Scientist: The target is the Acinetobacter protein annotated as zinc chelation protein SecC, possibly just one domain of it. Where does the 66-residue minibinder sit?

Colleague: Along an exposed strand and the largely hydrophobic surface beside it, bordered by loops and a helix. All structures and binding effects here are predictions from computer models, not measurements.

Scientist: The target sequence is: MKLIDMLNNIDTLLLSNSTNESHYKVALEEVSKLLENIQEQGDEDLSNFLWKLKTILIIKDRYIKTFFLLKDKKHYEAWVLLERIEIDISFLEKNVDEDFIKKYKLDFYKEIVESWQSLFPYKIFFSIGATIKQYTCSICGHVIRPRNKCIHKKGKLYNGKLCVHVADGGCELKEISMVKNPVQKSCIPMLDYDYSAVDFISERLQSPFDYWKPFKTKKLIDRSEFNTVDENDMCPCKESKKIFKECCFNKEKIEFPHIHIHFSKSPPSNLATSLIKIGRKL

The starting binder is: MEKPIKVPLGGLPATLENFDEMTEVVKQKFIESQSSKVSPKELAAYLVMVERAMLRFKEVNFLGRP

Co-folded model of the target and the binder:
């Protein structure tokens, strides 16, 4: 197959709405082999271009896989892929221009990944504290020191390879720590792994390429709608885990967390627009 | 907020070759530190995130992944 024909096939696939996983597998195998050959020839500009094509293929392929994992309620596997996609997007953005971003719809993948991540119940983040003895440049192997650095810039492409700093001397793991939200006395509901918001969206999407966006907001409901709730029962707001008397009983309006879902304009449905604004309260 | 969870690892030596083994050691140290302080359900949730943090650390620092 001629180079031009392969590049045209990849471009056609990238611009399509195809979800055929075997087509992405073949395209990734072909571009990877070509990138390796072009890197050996020392054609830096073509190597960098092929890396960009390979990277957007990886992003698209992984997002398609993520969508079907979400449909199958394989939440952790989808979460792992969402983070990998996010990271690939961040490095691709550093090495492409606005025309590339628009052509291959990189902003769509960035936005939709953030939207999915925002609905996951994982609110606790861990950090590894470590002492790393030395870093080396992934491009040239130079040991990185404050006064003795190589010419390469972290995150930039060189001959189809990203410059990263590698801890090849090992490390000492000092601690693992986390930042979490303040603990309410009676509940840590986010630790119950409530996937209902994610499942609500995945069950209603027909294509991985359908656009949607959640908006976290608040809904105020008149106190009078809860006149039948005893003051010693759990507060209807369910945010504080306090009894009604000690939380919202004396408020004029009771505040509930709420989420609105906005879908892209899929011509032609006004009825779909009204359904899109219905979301699961968080 | 009372206080953030901090689990000391004692300067546990890690390399690419032993990192998967060290991940299990870190998980065990987390269990020893936290199992009496949190419910079994909370502990299970935290261990998922510990494993993810260790995997991410390996990918960034040893595997040269972005």
């Amino acid at each position: 197959m001629k180079l031009i024909d392969m590049l045209n096939n990849i471009d056609t696939l990238l611009l399509s709405n195809s979800t055929n996983e075997s087509h992405y597998k073949v395209a990734l195998e072909e571009v990877s082999k070509l990138l390796e050959n072009i890197q050996e020839q020392g054609d830096e500009d073509l190597s960098n271009f092929l890396w960009k094509l390979k990277t957007i293929l990886i992003i698209k392929d992984r997002y398609i896989k993520t969508f079907f994992l979400l449909k199958d309620k394989k939440h952790y596997e989808a979460w792992v892929l969402l983070e990998r996609i996010e990271i690939d997007i961040s490095f691709l953005e550093k090495n492409v221009d606005e025309d590339f971003i628009k052509k291959y719809k990189l902003d769509f993948y960035k936005e939709i990944v953030e939207s999915w991540q925002s609905l996951f119940p994982y609110k606790i983040f861990f950090s590894i504290g470590a002492t790393i003895k030395q870093y080396t440049c992934s491009i040239c192997g130079h040991v990185i020191r404050p006064r003795n650095k190589c010419i390469h810039k972290k995150g930039k492409l060189y001959n189809g390879k990203l410059c990263v700093h590698v801890a090849d001397g090992g490390c000492e793991l000092k601690e693992i720590s986390m930042v979490k939200n303040p603990v309410q006395k009676s509940c840590i509901p986010m630790l119950d792994y409530d996937y209902s918001a994610v499942d609500f969206i995945s069950e209603r999407l027909q294509s991985p390429f359908d656009y949607w966006k959640p908006f976290k907001t608040k809904k105020l409901i008149d106190r009078s709608e809860f006149n039948t709730v005893d003051e010693n029962d759990m507060c209807p707001c369910k945010e504080s885990k306090k009894i009604f008397k000690e939380c919202c009983f004396n408020k004029e309006k009771i505040e509930f967390p709420h989420i609105h879902i906005h879908f892209s304009k899929s011509p032609p449905s006004n009825l779909a627009t009204s359904l899109i604004k219905i979301g699961r309260k968080l | 907020m009372e206080k953030p969870i901090k689990v000391p690892l004692g300067g546990l030596p890690a390399t690419l070759e032993n990192f998967d083994e060290m991940t299990e050691v870190v998980k065990q140290k987390f269990i020893e530190s936290q199992s009496s302080k949190v419910s079994p359900k909370e502990l299970a949730a935290y261990l998922v995130m510990v494993e993810r943090a260790m995997l991410r650390f390996k990918e960034v620092n040893f595997l040269g992944r972005p």

How do they meet?

Colleague: The binder's two strands make backbone hydrogen bonds along target residues C171 to M178, while its second helix lies across the target's F126 and I128. Each mutant is compared with the template, meaning the best design so far.

Scientist: Take the binder with E to I at position 42 and P to Y at position 66. Better, worse or tie?

Colleague: A predicted tie, so the template stays. Either residue at helix position 42 only grazes the target's L191. At the binder's tail, tyrosine rests on the target's I87 and F91 as proline does, but loses L162. The larger ring finds no new partner.

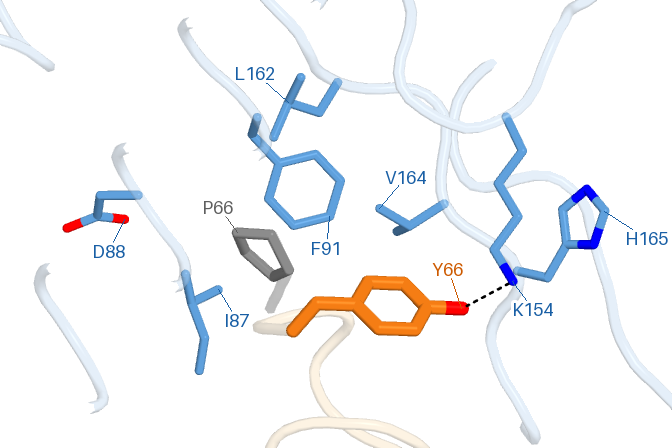
P to Y at position 66 near I87 and F91, with the old side chain gray, the new one orange and target residues blue. Here and below, any dashes link polar atoms that lie close in one sampled model; the text counts only contacts that most of the models share.

Scientist: Say we put in F to W at position 57 and E to A at position 59. Gain, loss or no real change?

Colleague: A predicted loss. Both lie in the second helix. F57 nestles among the target's I128, A130, C171 and L173, whereas tryptophan reaches I132 and leaves L173. Alanine touches the target's I87 but gives up E59's salt bridge to R84. Either change could be responsible, and both are dropped.

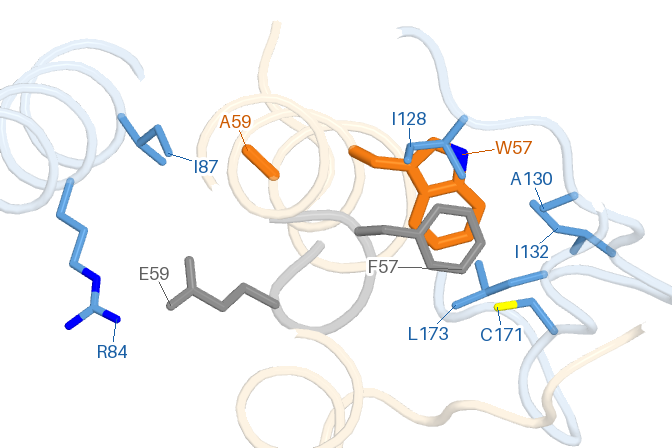
F to W at position 57 and E to A at position 59, with target residues including R84, I128, I132 and L173.

Scientist: Does the mutant with V to W at position 7 and R to K at position 56 lose affinity?

Colleague: No, predicted affinity is preserved. On the first strand, tryptophan keeps the backbone bond to the target's I176 and extends to F126 and M178. Lysine forms a salt bridge with the target's E83, which arginine only brushes. However, the binder's L12 loses its packing against L173. The added contacts bring no net benefit, and the template stands.

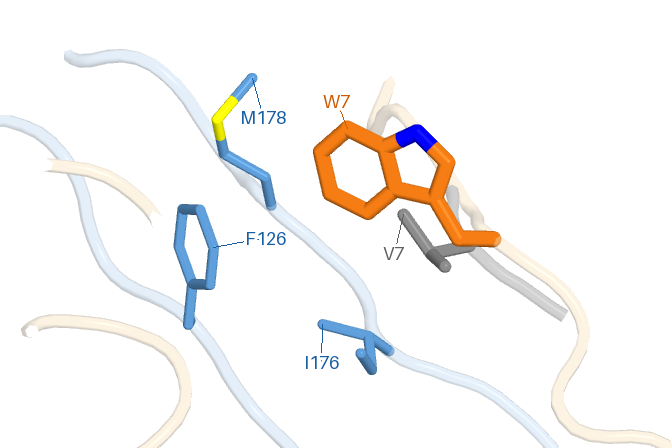
V to W at position 7, with the target's F126, I176 and M178.

Scientist: Does K to H at position 6 make a better or a worse binder?

Colleague: Neither; it is predicted to stay comparable. On the first strand, lysine lies against the target's S177, while histidine hydrogen-bonds to E175. The neighboring V7 loses its packing on the target's I176, though the binder's V26 picks that up. It looks like an even trade, and K6 stays.

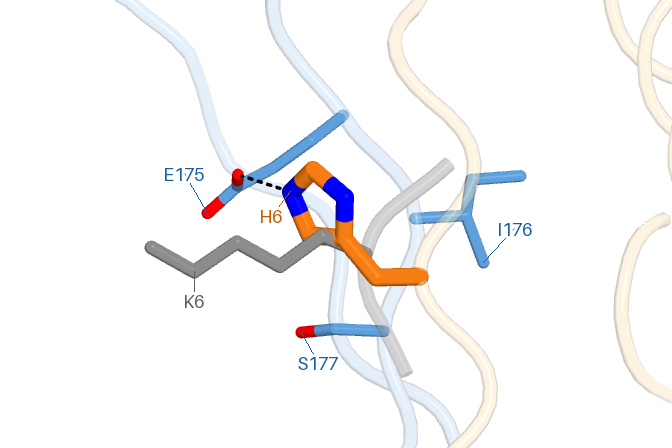
K to H at position 6, with the target's E175, I176 and S177.

Scientist: How would you tag F to E at position 62: better, worse or tie?

Colleague: Worse, by prediction. Late in the second helix, F62 covers the target's A167, G170 and C171. Glutamate leaves that patch and only skims V164 to V166. Those small residues probably suit a flat ring and offer a charge little to pair with, so F62 stays.

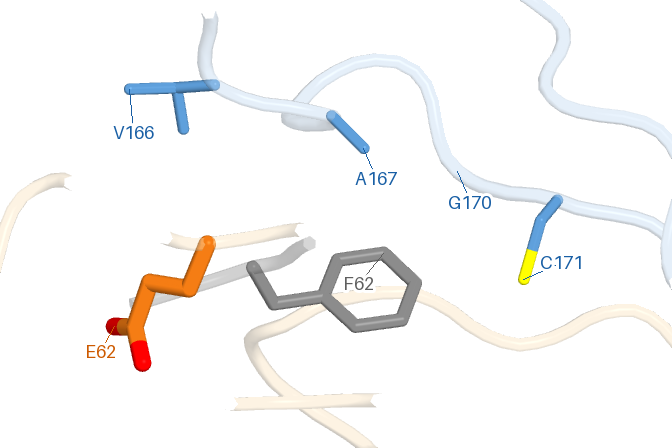
F to E at position 62, with the target's V166, A167, G170 and C171.

Scientist: Suppose we make L to S at position 12 and A to G at position 14. Gain, loss or no real change?

Colleague: No real change is predicted, and the template stays. Both second-strand residues stop packing on the target's L173, as does the binder's F57, but their backbone bonds to L173 and C171 survive. The binder's F19 and M22 now touch L173, which may compensate.

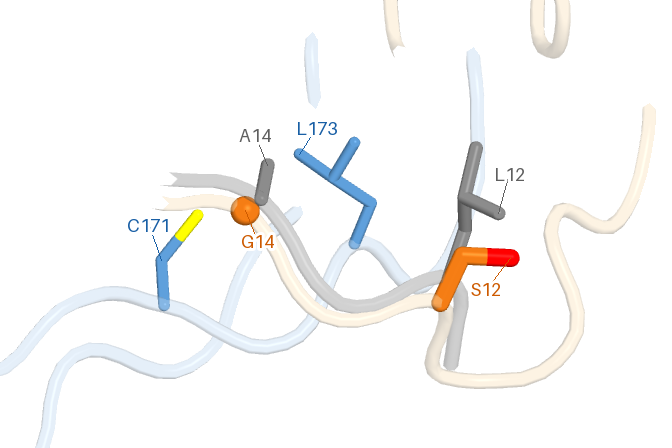
L to S at position 12 and A to G at position 14, with the target's C171 and L173.

Scientist: Is affinity lost with A to P at position 45 and N to H at position 61?

Colleague: No, predicted affinity rises, and this becomes the template. Early in the second helix, alanine hardly reaches the target's L191, while proline's ring sits against both M190 and L191. Histidine keeps asparagine's backbone bond to the target's A167 and adds a hydrogen bond to Y135. Both ends of the helix gain contact, so the credit cannot be divided.

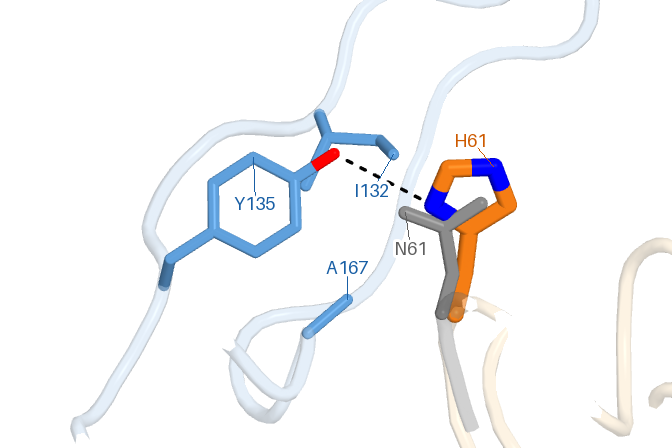
N to H at position 61, with the target's I132, Y135 and A167.

Scientist: Is the binder better or worse with G to A at position 10?

Colleague: Neither; the prediction is comparable. In the loop between the binder's strands, both residues make only glancing contact with the target's L173 and K174. The added methyl seems to have little to grip, and glycine stays.

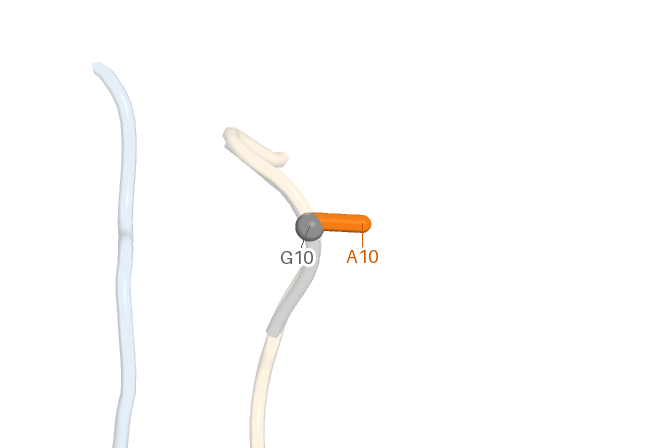
G to A at position 10, with no target residue near enough to be drawn.

Scientist: Next are K to Q at position 6 and M to Q at position 22. Better, worse or tie?

Colleague: Better, by prediction, and both enter the template. In the outgoing template, K6 forms a salt bridge with the target's E175. Glutamine makes a neutral hydrogen bond instead, still lying against E175 and S177. Position 22, in the first helix, has no consistent target contact either way. The contacts don't explain the gain or assign it to either change.

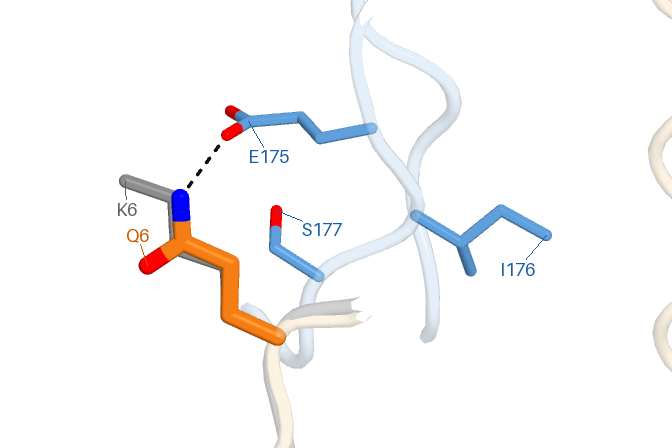
K to Q at position 6, with the target's E175, I176 and S177.

Scientist: Say we introduce M to E at position 49. Gain, loss or no real change?

Colleague: A predicted loss, so it is dropped. From the second helix, methionine touches the target's F126 and the loop from C187 to P189. Glutamate keeps F126 but trades those residues for M190, and the binder's R56 loses its hydrogen bond to Q184. Placing a charge in such nonpolar surroundings is probably costly.

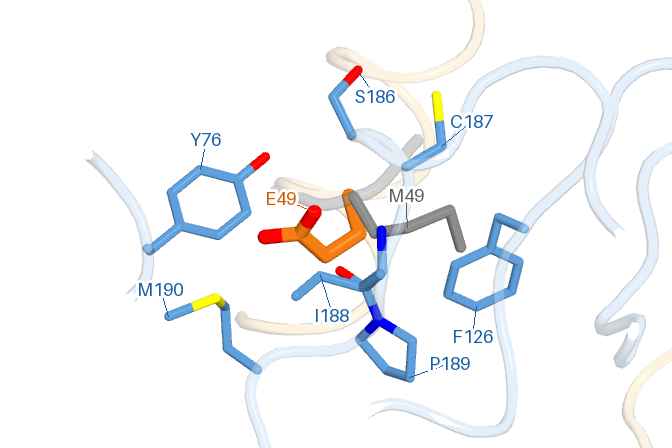
M to E at position 49, with target residues including F126 and C187 to M190.

Scientist: Does H to Y at position 61 cost affinity?

Colleague: Yes, the predicted loss is large, and histidine stays. H61 hydrogen-bonds to the target's Y135 and, through its backbone, to A167. With tyrosine, no reliable bound arrangement emerges, so there are no new contacts to compare. The bigger ring may not fit, but that is a guess.

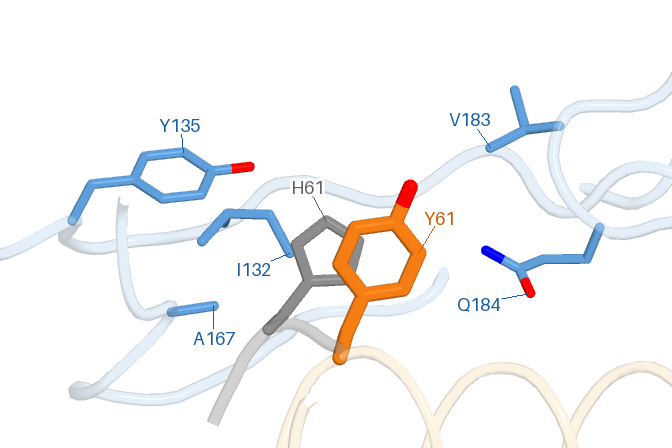
H to Y at position 61, with target residues including I132, Y135 and A167.

Scientist: Would F to R at position 62 leave us a better or a worse binder?

Colleague: A far worse one, by prediction. Arginine abandons the target's A167, G170 and C171 for V164 and V166, and the binder's P66 loses its hold on F91 and V164. As with glutamate, a flexible charged side chain seems a poor substitute for the ring. F62 stays.

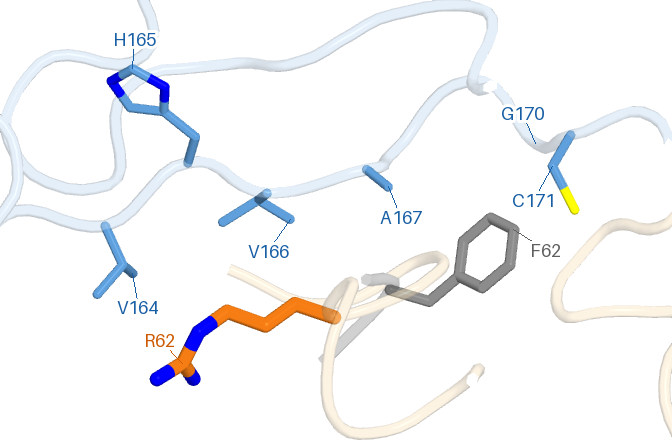
F to R at position 62, with the target's V164 to A167, G170 and C171.

Scientist: Tag A to G at position 14 together with F to W at position 62: better, worse or tie?

Colleague: Predicted to be far worse, so neither is kept. Glycine keeps its backbone bond to the target's C171 but loses L173, as does the binder's F57. Tryptophan retains the target's A167 and C171, loses G170 and hydrogen-bonds to the backbone of G169. Since glycine was tolerated in an earlier pairing, tryptophan's bulk is the likelier cause, though this mutant doesn't isolate it.

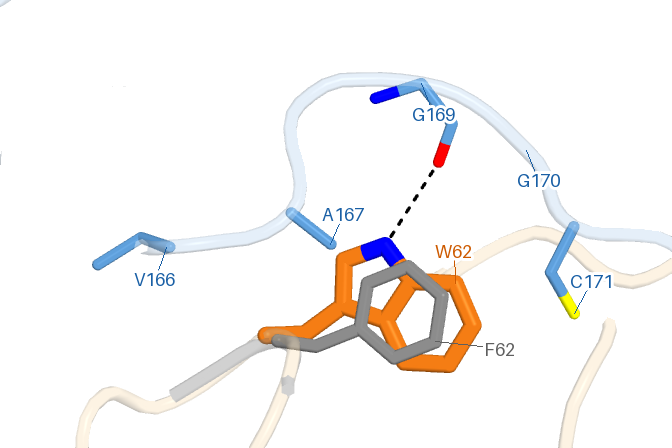
F to W at position 62, with target residues including A167, G169, G170 and C171.

Scientist: Suppose we use F to Y at position 62. Gain, loss or no real change?

Colleague: No real change is predicted. Tyrosine stays on the target's A167 and trades G170 and C171 for a hydrogen bond to the backbone of G169, while the binder's E59 loses its salt bridge to R84. Tryptophan makes that hydrogen bond too, so ring size may matter more. The template keeps phenylalanine.

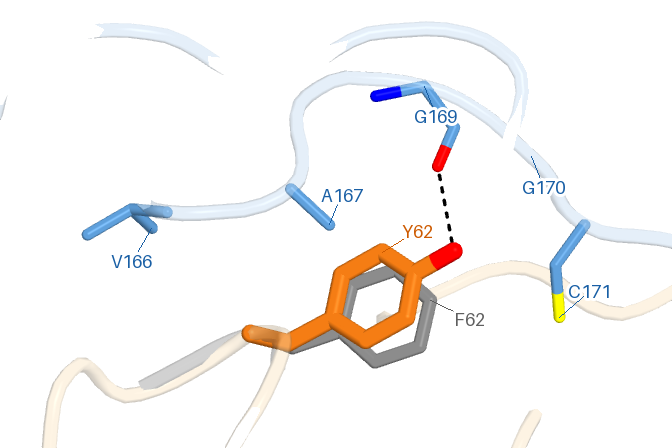
F to Y at position 62, with target residues including A167, G169, G170 and C171.

Scientist: Does the mutant with M to G at position 49 lose affinity?

Colleague: No, it gains predicted affinity and becomes the template. Glycine gives up methionine's packing and scarcely touches the target's F126, I188 and P189. But the binder's R52 now hydrogen-bonds to the backbone of I188, and its A53 settles on F126. Glycine usually destabilizes a helix, yet removing the side chain may let this one sit closer, something glutamate would not allow.

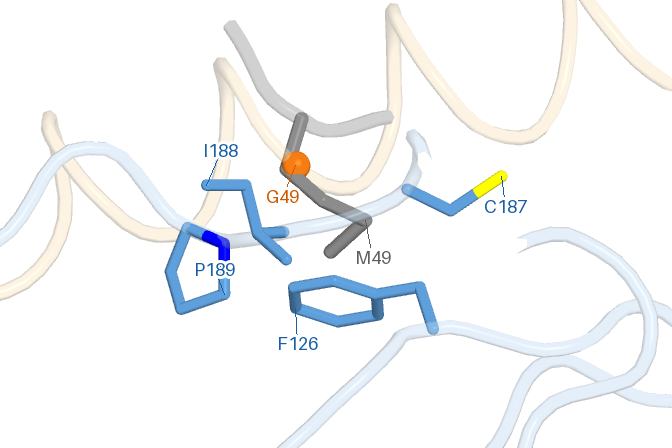
M to G at position 49, with the target's F126, C187, I188 and P189.

Scientist: Do L to I at position 12 and R to K at position 56 make a better or a worse binder?

Colleague: Neither; predicted binding is comparable, and the template holds. Isoleucine preserves leucine's backbone bond and packing with the target's L173. Lysine exchanges arginine's hydrogen bond to the target's Q184 for a salt bridge with E83, while remaining near the like-charged R84. These conservative changes seem to balance out.

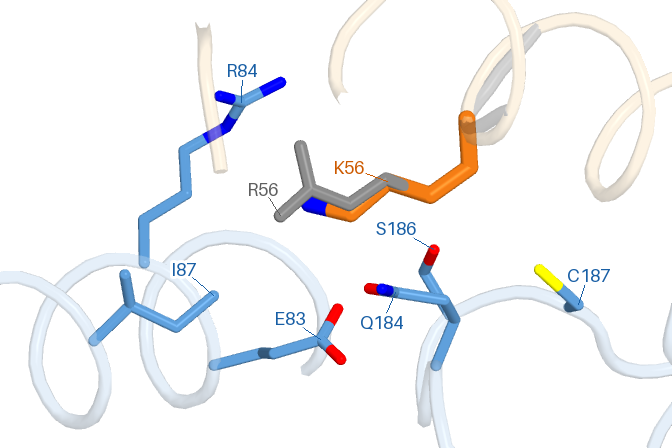
R to K at position 56, with target residues including E83, R84, Q184 and C187.

Scientist: Consider H to K at position 61 with P to F at position 66. Better, worse or tie?

Colleague: A predicted tie, so neither is adopted. Lysine keeps the backbone bond to the target's A167 but loses Y135. Phenylalanine keeps the target's F91 and V164, adds I87 and loses proline's backbone bond to R84. The Y135 bond therefore seems dispensable, unless the new packing offsets its loss.

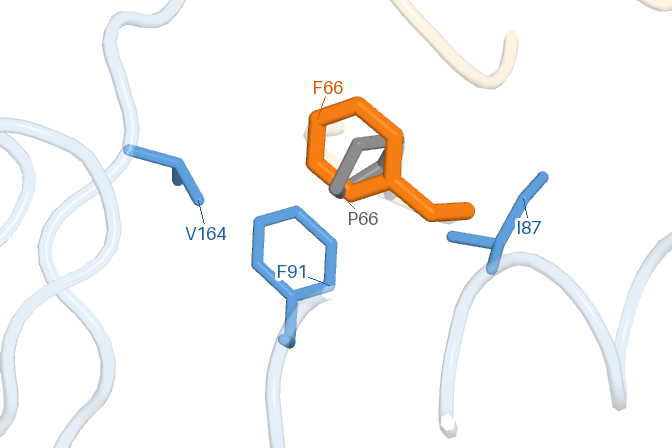
P to F at position 66, with the target's I87, F91 and V164.

Scientist: Which design is best overall?

Colleague: The one carrying Q6, Q22, P45, G49 and H61. It has a confidently modelled interface and is predicted to bind far better than the start.

Its sequence is: MEKPIQVPLGGLPATLENFDEQTEVVKQKFIESQSSKVSPKELAPYLVGVERAMLRFKEVHFLGRP

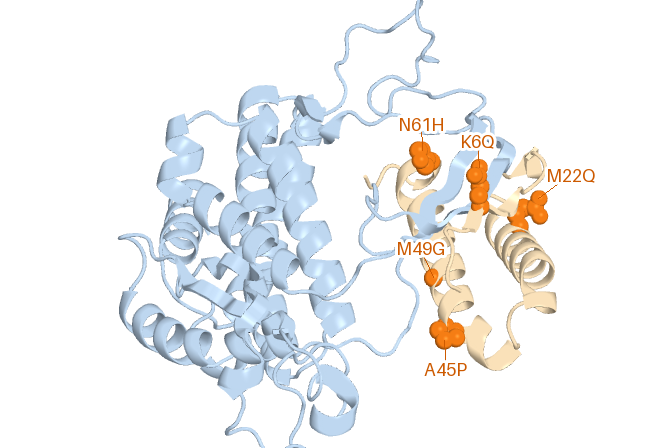
The final complex, with the target pale blue, the binder pale orange and side chains that differ from the start as orange spheres.

Scientist: So what does this target want from a binder?

Colleague: The predictions favor backbone pairing along the target's C171 to M178, supplied by binder positions 5, 7, 9, 11, 12 and 14, with some freedom in the side chains tested. Beside that, the binder's F30, Y46, V50, A53, M54 and F57 provide nonpolar cover for the target's F126 and I128. The binder's R52 and R56 add hydrogen bonds to the target's Y76, I188 and Q184.

At binder position 62, the predictions favor phenylalanine or tyrosine, and at 49, glycine. Proline at 45 with histidine at 61 is favored as a pair, as are glutamines at 6 and 22. They argue against a charge at 62, glutamate at 49 and tyrosine at 61. Tryptophan at 57 or 62 is also suspect, though each appears only alongside another change.